The target is a DUF1493 domain-containing protein from Sphingobacterium: MKTVYGDVERSVTLTRNIMHNKWINFLERHLGKHEIAGLSDEMEIEGDLGISGEDGYEFFEDFCTTFNIKTNGNKADDFFHPEPSFDIFNLLFLKRDVGQKKKLTIGMLKNIIVQGSF

The starting design is an 80-residue minibinder: GILARITVPGLDGKDYVIEVIFRLDEDGEAEVLFVYVYEETEDGELIQLPDPLVNPENMALVDYVEDNLDDYEVTYRRLN

Predicted complex (target, then binder):
Amino acid sequence: MKTVYGDVERSVTLTRNIMHNKWINFLERHLGKHEIAGLSDEMEIEGDLGISGEDGYEFFEDFCTTFNIKTNGNKADDFFHPEPSFDIFNLLFLKRDVGQKKKLTIGMLKNIIVQGSF
Amino acid sequence: GILARITVPGLDGKDYVIEVIFRLDEDGEAEVLFVYVYEETEDGELIQLPDPLVNPENMALVDYVEDNLDDYEVTYRRLN
Repeated sequence: MKTVYGDVERSVTLTRNIMHNKWINFLERHLGKHEIAGLSDEMEIEGDLGISGEDGYEFFEDFCTTFNIKTNGNKADDFFHPEPSFDIFNLLFLKRDVGQKKKLTIGMLKNIIVQGSF
Repeated sequence: GILARITVPGLDGKDYVIEVIFRLDEDGEAEVLFVYVYEETEDGELIQLPDPLVNPENMALVDYVEDNLDDYEVTYRRLN
């Protein structure tokens, strides 16, 4: 326990700098600086940060690759709505259920990083 | 992962709680994943402050507490 205590203190300094670069660099690839400065763990990637469609798929792939995440069968389509399209089917049947998406928040991403998996 | 909670009473007239989430590698070295900073209100509620990774004042607070860690109570809890 005390050995872990001393190691935590040293690792906090070193890993804090390393994690700052990796996590912040990831966020900067997808968000603006004002969004990053105001982030909270409850913010939804799609609903609050406005990342969806193809941007959502890129976000998901980048996240999993950057942090070496085991997806366990989860796919970007489980979390992000596709971009709207005009086609005759959608115009005629506006009740298509494309809203069954899992929530994904900043806090959930952090927990996924801690766990190494979805 | 492991959560270390550091209780920081009465620093510049405010009470803080710092939580460090880390994991141990095979050599027993800690890899810090995230650091959270909270201010404790007079009612005893914890309000999360901006992430120290993007907030210089909160990073300076974490650095100060780390440098003076012997002055503060630290508890540990295992996370899944």

At the outset, binder Leu33 and Phe34, on strand 3, lie against a target patch formed by Lys110, Ile113 and Val114. The binder loop carrying Leu53 and Val54 covers target His20 and Ile24, while the binder's helix runs past target Val12, Thr13 and Arg16. All structures and effects on binding come from a computational model's assessment of the interface, not from measurement. Each trial mutates the parent, the best design so far.

## Trial 1: Loop and helix

Leu53→Tyr/Asp67→Glu is expected to make little difference, and the parent stays. Binder Leu53 rests on target His20 and Ile24, whereas Asp67 in the binder's helix has no steady partner. The mutant cannot be placed reliably, so neither mutation can be interpreted through its contacts.

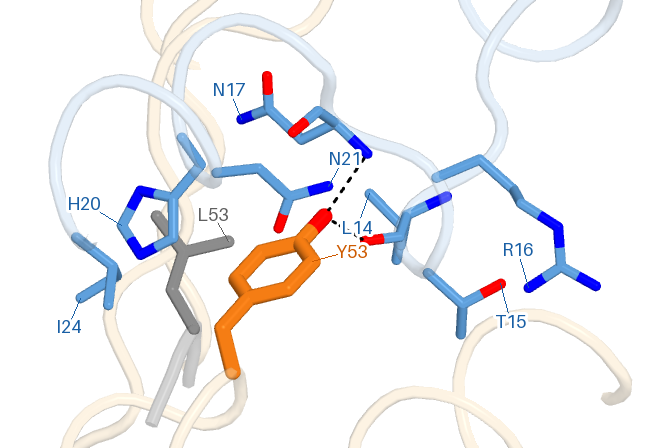
Leu53→Tyr, with the old side chain gray, the new one orange, and target residues including Asn17, His20 and Ile24 blue. Each close-up shows one of several predicted models, with close polar atoms joined by dashes; the text follows the consensus of the predictions, so the two can differ.

## Trial 2: Strands 1 and 3

The calculation favors Leu3→Glu/Ala30→Lys, and both mutations carry forward. Binder position 3 has no lasting target contact before or after. Ala30 touches target Val8 and makes a backbone hydrogen bond to target Ser11; Lys30 simply leans on that serine. The binder shifts, bringing its Leu53 and Met59 against target Ile18 and parting its Val32 from target Val12. The new seating may explain the gain, but neither mutation can be credited alone.

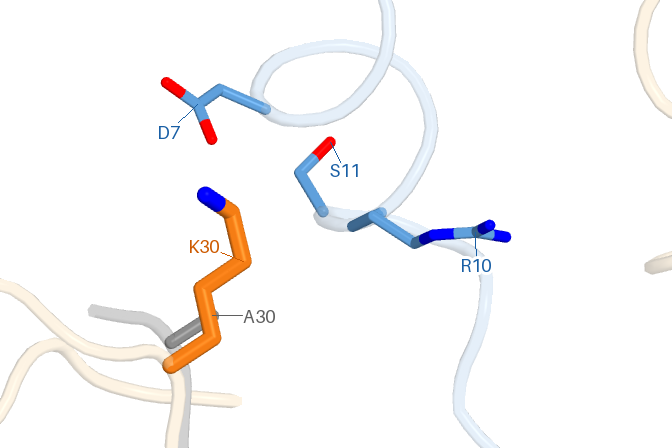
Ala30→Lys near target Asp7, Arg10 and Ser11, with the old binder laid onto the new pose.

## Trial 3: Loop position 53

Leu53→Tyr alone is expected to help and joins the parent. Leucine contacts target Ile18 and Ile24, while tyrosine settles against target His20, plausibly because its broad ring suits the histidine. The pose adjusts: binder Leu33 reaches target Met19 and binder Tyr36 hydrogen-bonds to target Asp41, although some packing is lost elsewhere. The contrast with trial 1 could reflect either the absence of Asp67→Glu or the changed parent.

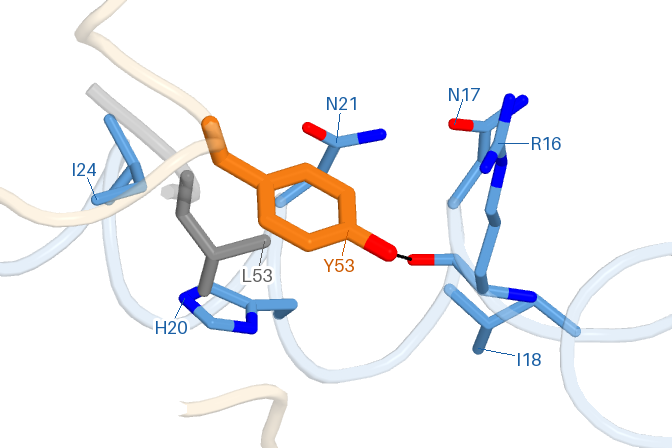
Leu53→Tyr beside target Ile18, His20 and Ile24.

## Trial 4: Loop position 54

Val54→Ile is inferior by the score and is dropped. The larger side chain keeps valine's contact with target Ile24 and adds target Ile36 and Ala37. However, binder Tyr36 loses target Asp41, and binder Gln48 leaves target Ser40. Extra local packing seems to come at the expense of the neighboring polar site.

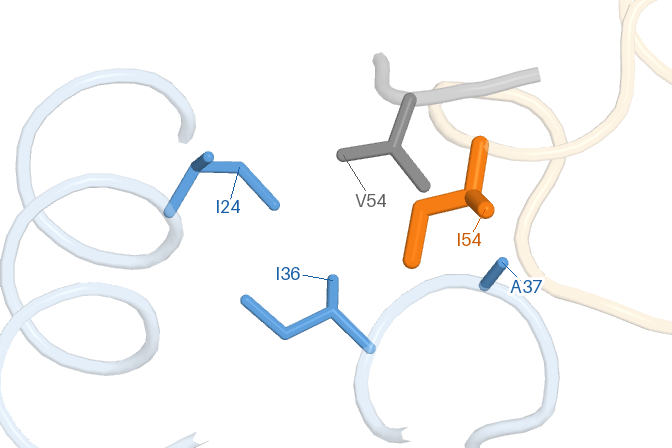
Val54→Ile among target Ile24, Ile36 and Ala37.

## Trial 5: Loop position 51

With Asp51→His, the design is expected to be a much weaker binder, so aspartate stays. In the parent it sits against target His20 and hydrogen-bonds to it. The mutant's placement is uncertain, but a bulkier, mostly neutral ring is probably a poor substitute for a compact carboxylate acceptor.

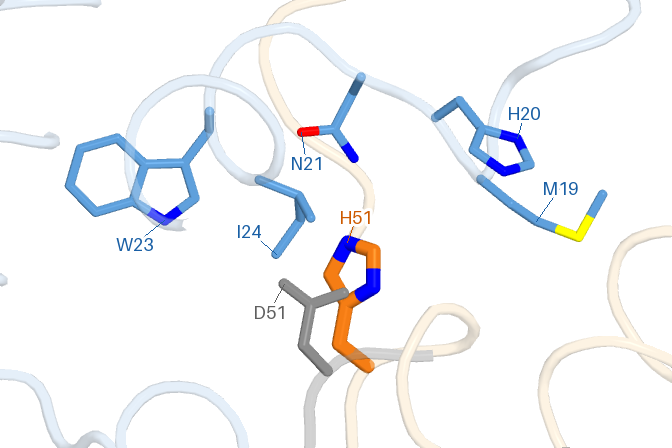
Asp51→His with target His20, Trp23 and Ile24.

## Trial 6: Threonine at 53

Tyr53→Thr is strongly disfavored by the calculation and is discarded. The parent's ring lies against target His20, and short, branched threonine probably cannot cover the same surface. No dependable pose emerges to confirm this.

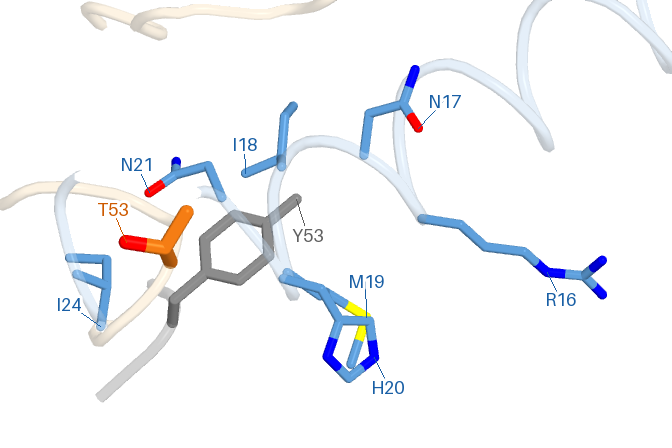
Tyr53→Thr near target Asn17, His20 and Ile24.

## Trial 7: Strand 4 and the loop

Gln48→Leu/Tyr53→Phe is expected to hurt greatly, and neither mutation is kept. Binder Gln48 touches target Ser40 and hydrogen-bonds to both the backbone and side chain of target Asp41, bonds that leucine's side chain cannot form. Phenylalanine retains the ring that meets target His20 but lacks the hydroxyl. Either loss could matter, and the modelled complex is too uncertain to distinguish them.

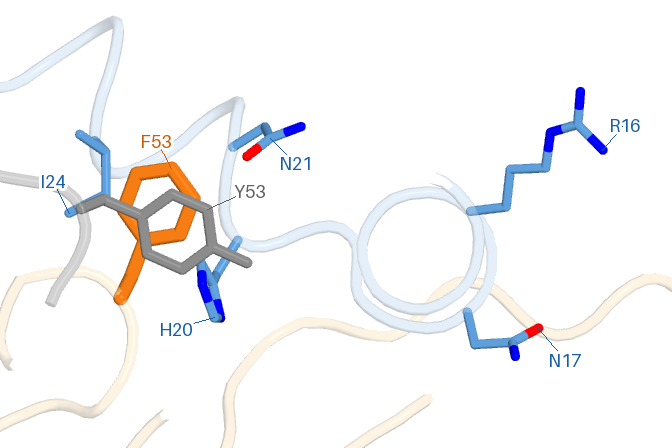
Tyr53→Phe beside target Arg16, Asn17 and His20.

## Trial 8: Helix position 66

By the score, Glu66→Asn is inferior to the parent, which stands. Glutamate hydrogen-bonds to target Thr13, whereas asparagine only grazes target Val12. The shorter, uncharged side chain apparently cannot sustain that bond.

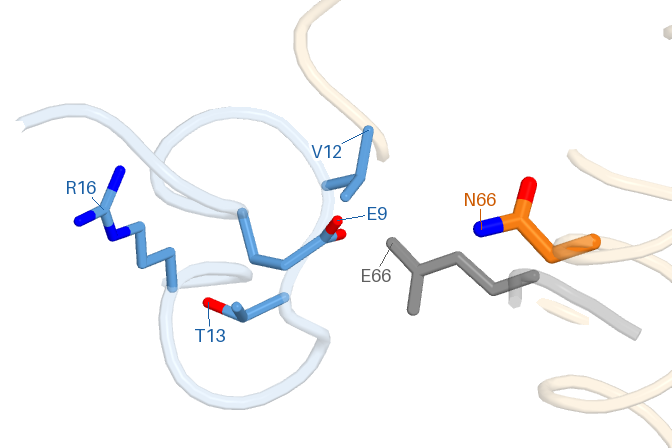
Glu66→Asn with target Val12, Thr13 and Arg16.

## Trial 9: Strand position 34

The calculation heavily disfavors Phe34→Tyr, so phenylalanine remains. It nestles among target His20, Trp23, Lys110, Ile113 and Val114. An added hydroxyl may crowd this largely nonpolar pocket or be buried without a partner, though the mutant yields no trustworthy structure.

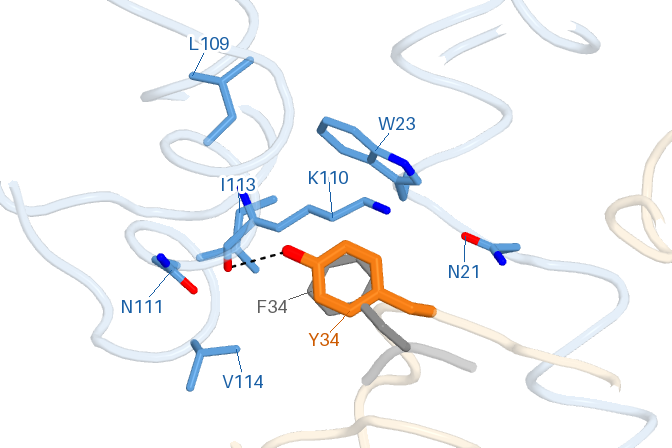
Phe34→Tyr with target Trp23, Lys110, Ile113 and Val114.

## Trial 10: Strand position 4

Ala4→Tyr is superior by the score and enters the parent. Alanine has no steady target contact, and tyrosine merely brushes target Leu14. Elsewhere, binder Val35 now meets that leucine, while binder Tyr53 gains packing against target Thr15 and a hydrogen bond to the backbone of target Asn17. The benefit therefore looks mostly indirect.

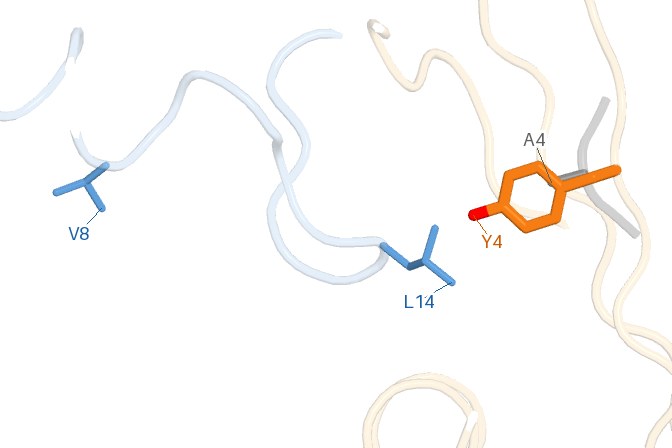
Ala4→Tyr near target Val8 and Leu14.

## Trial 11: Lysine at 54

Val54→Lys is expected to weaken binding sharply and is set aside. Valine sits against target Ile24 and Ile36, hydrocarbon side chains that offer a charge no compensation for lost water. That mismatch is a likely cause, although the model cannot settle the mutant's position.

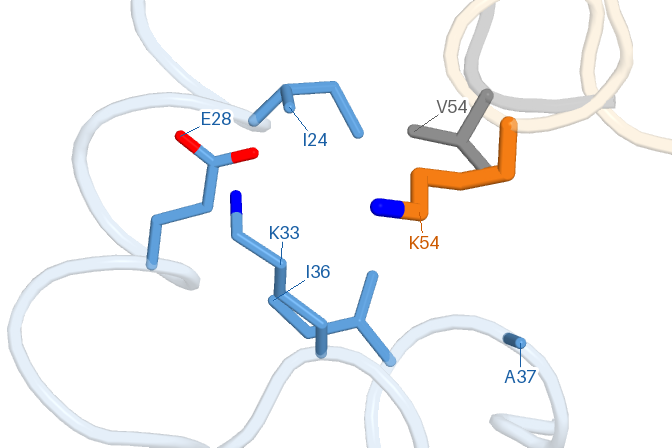
Val54→Lys among target Ile24, Glu28, Lys33 and Ile36.

## Trial 12: Helix position 63

Asp63→Asn is disfavored by the calculation, leaving the parent unchanged. Aspartate touches target Thr15, but asparagine finds no regular partner. As the pose shifts, binder Val35 loses target Leu14, and binder Tyr53 loses target Ile24 and its bond to the target's Asn17 backbone. Even a similarly sized replacement can apparently unsettle other contacts.

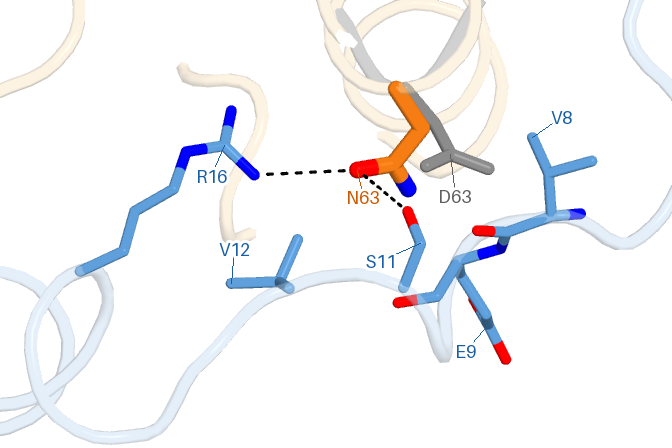
Asp63→Asn near target Val12 and Arg16, with the old binder superimposed on the new pose.

## Trial 13: Strand position 20

Val20→Asp is expected to hurt and is not adopted. Valine packs against target Leu14; aspartate makes no stable contact, presumably because a carboxylate prefers water to leucine. The binder moves, and its Val35 and Tyr53 also lose contacts with that leucine.

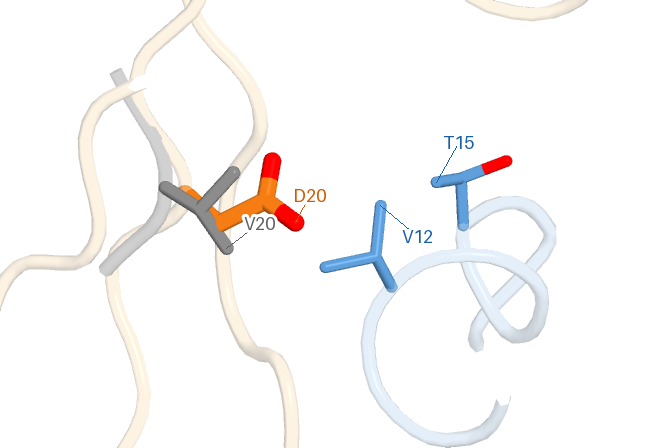
Val20→Asp near target Val12 and Thr15, with the old binder overlaid on the new pose.

## Trial 14: Strand 3 and the loop

Tyr36→Glu/Val54→Phe is far inferior by the score, and both mutations are dropped. Binder Tyr36 hydrogen-bonds to target Asp41 and lies along target Lys110. Glutamate forms a salt bridge with the lysine but puts a negative charge beside the aspartate. Phenylalanine touches the same target isoleucines as valine, yet the pose shifts and binder Leu33 loses its backbone hydrogen bond with target His20. Repulsion, bulk or both may be responsible.

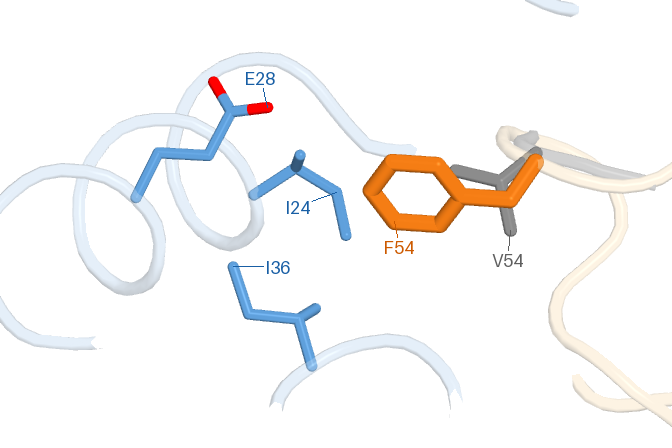
Val54→Phe beside target Ile24, Glu28 and Ile36, with the old binder laid onto the new pose.

## Trial 15: Strand 3 and the helix

A much weaker binder is expected from Glu31→Ile/Glu66→Leu, so the parent is retained. Neither residue at binder position 31 engages the target steadily. Binder Glu66 contacts target Thr13 and Leu14, hydrogen-bonding to the latter's backbone, whereas leucine only skims target Val8 and Val12. In the shifted pose, binder Val20 and Val35 leave target Leu14, and the backbone bond to target His20 breaks. Blaming position 66 would agree with trial 8, but position 31 may contribute.

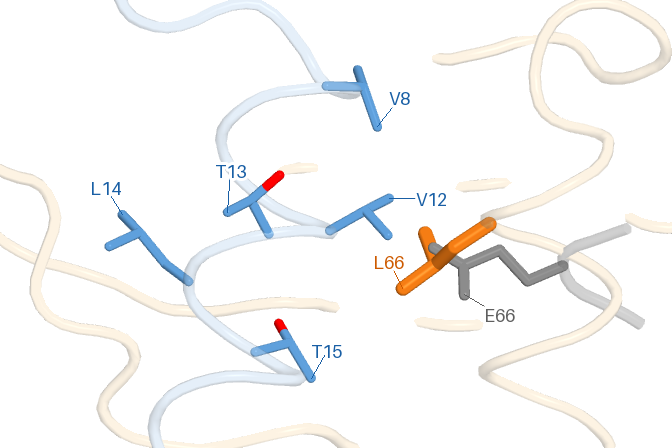
Glu66→Leu with target Val8, Val12, Thr13 and Leu14.

## Trial 16: Strand position 29

Glu29→Asp is about level with the parent by the score and is not carried forward. Neither acid holds a steady target contact, so shortening the side chain probably disturbs little.

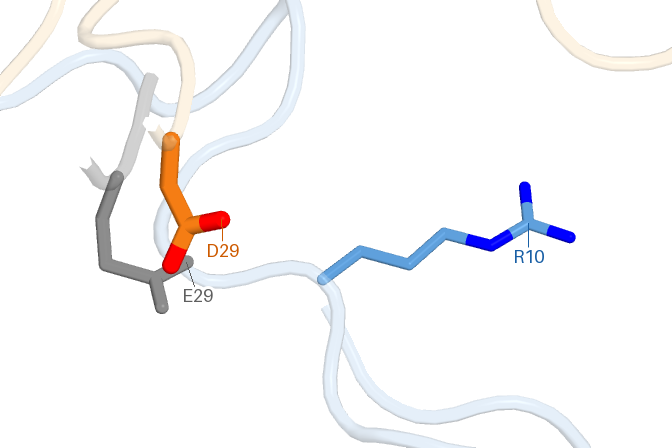
Glu29→Asp with target Arg10.

## The resulting design

The best design carries Leu3→Glu/Ala4→Tyr/Ala30→Lys/Leu53→Tyr, has a confidently predicted interface, and is far superior to the start by the score: GIEYRITVPGLDGKDYVIEVIFRLDEDGEKEVLFVYVYEETEDGELIQLPDPYVNPENMALVDYVEDNLDDYEVTYRRLN

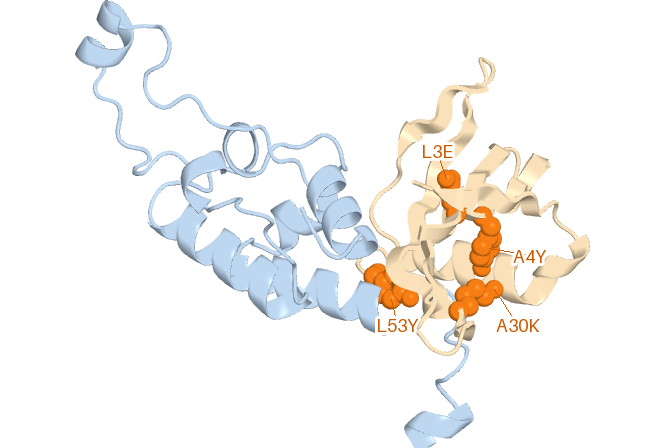
The whole final complex, with the target pale blue, the binder pale orange, and side chains that differ from the start as orange spheres.

The predictions favor a binder whose strand 3 makes backbone hydrogen bonds to target His20, surrounded by closely fitted nonpolar side chains. Binder Phe34 fills the pocket by target Trp23, binder Val20 and Val35 cover target Leu14, and the small binder Val54 meets target Ile24 and Ile36. At binder position 53 they prefer tyrosine, which here packs against target His20 and hydrogen-bonds to the target backbone at Leu14, Arg16 and Asn17.

They also favor keeping specific polar partners: binder Tyr36 and Gln48 for target Asp41, binder Asp51 for target His20, and the binder's acidic Asp63 and Glu66 along the target loop from Thr13 to Thr15. By the same calculations, the changes to avoid in the binder are a hydroxyl on Phe34, an acid at position 20, extra bulk or positive charge at 54, and loss of the carboxylates at 51, 63 and 66.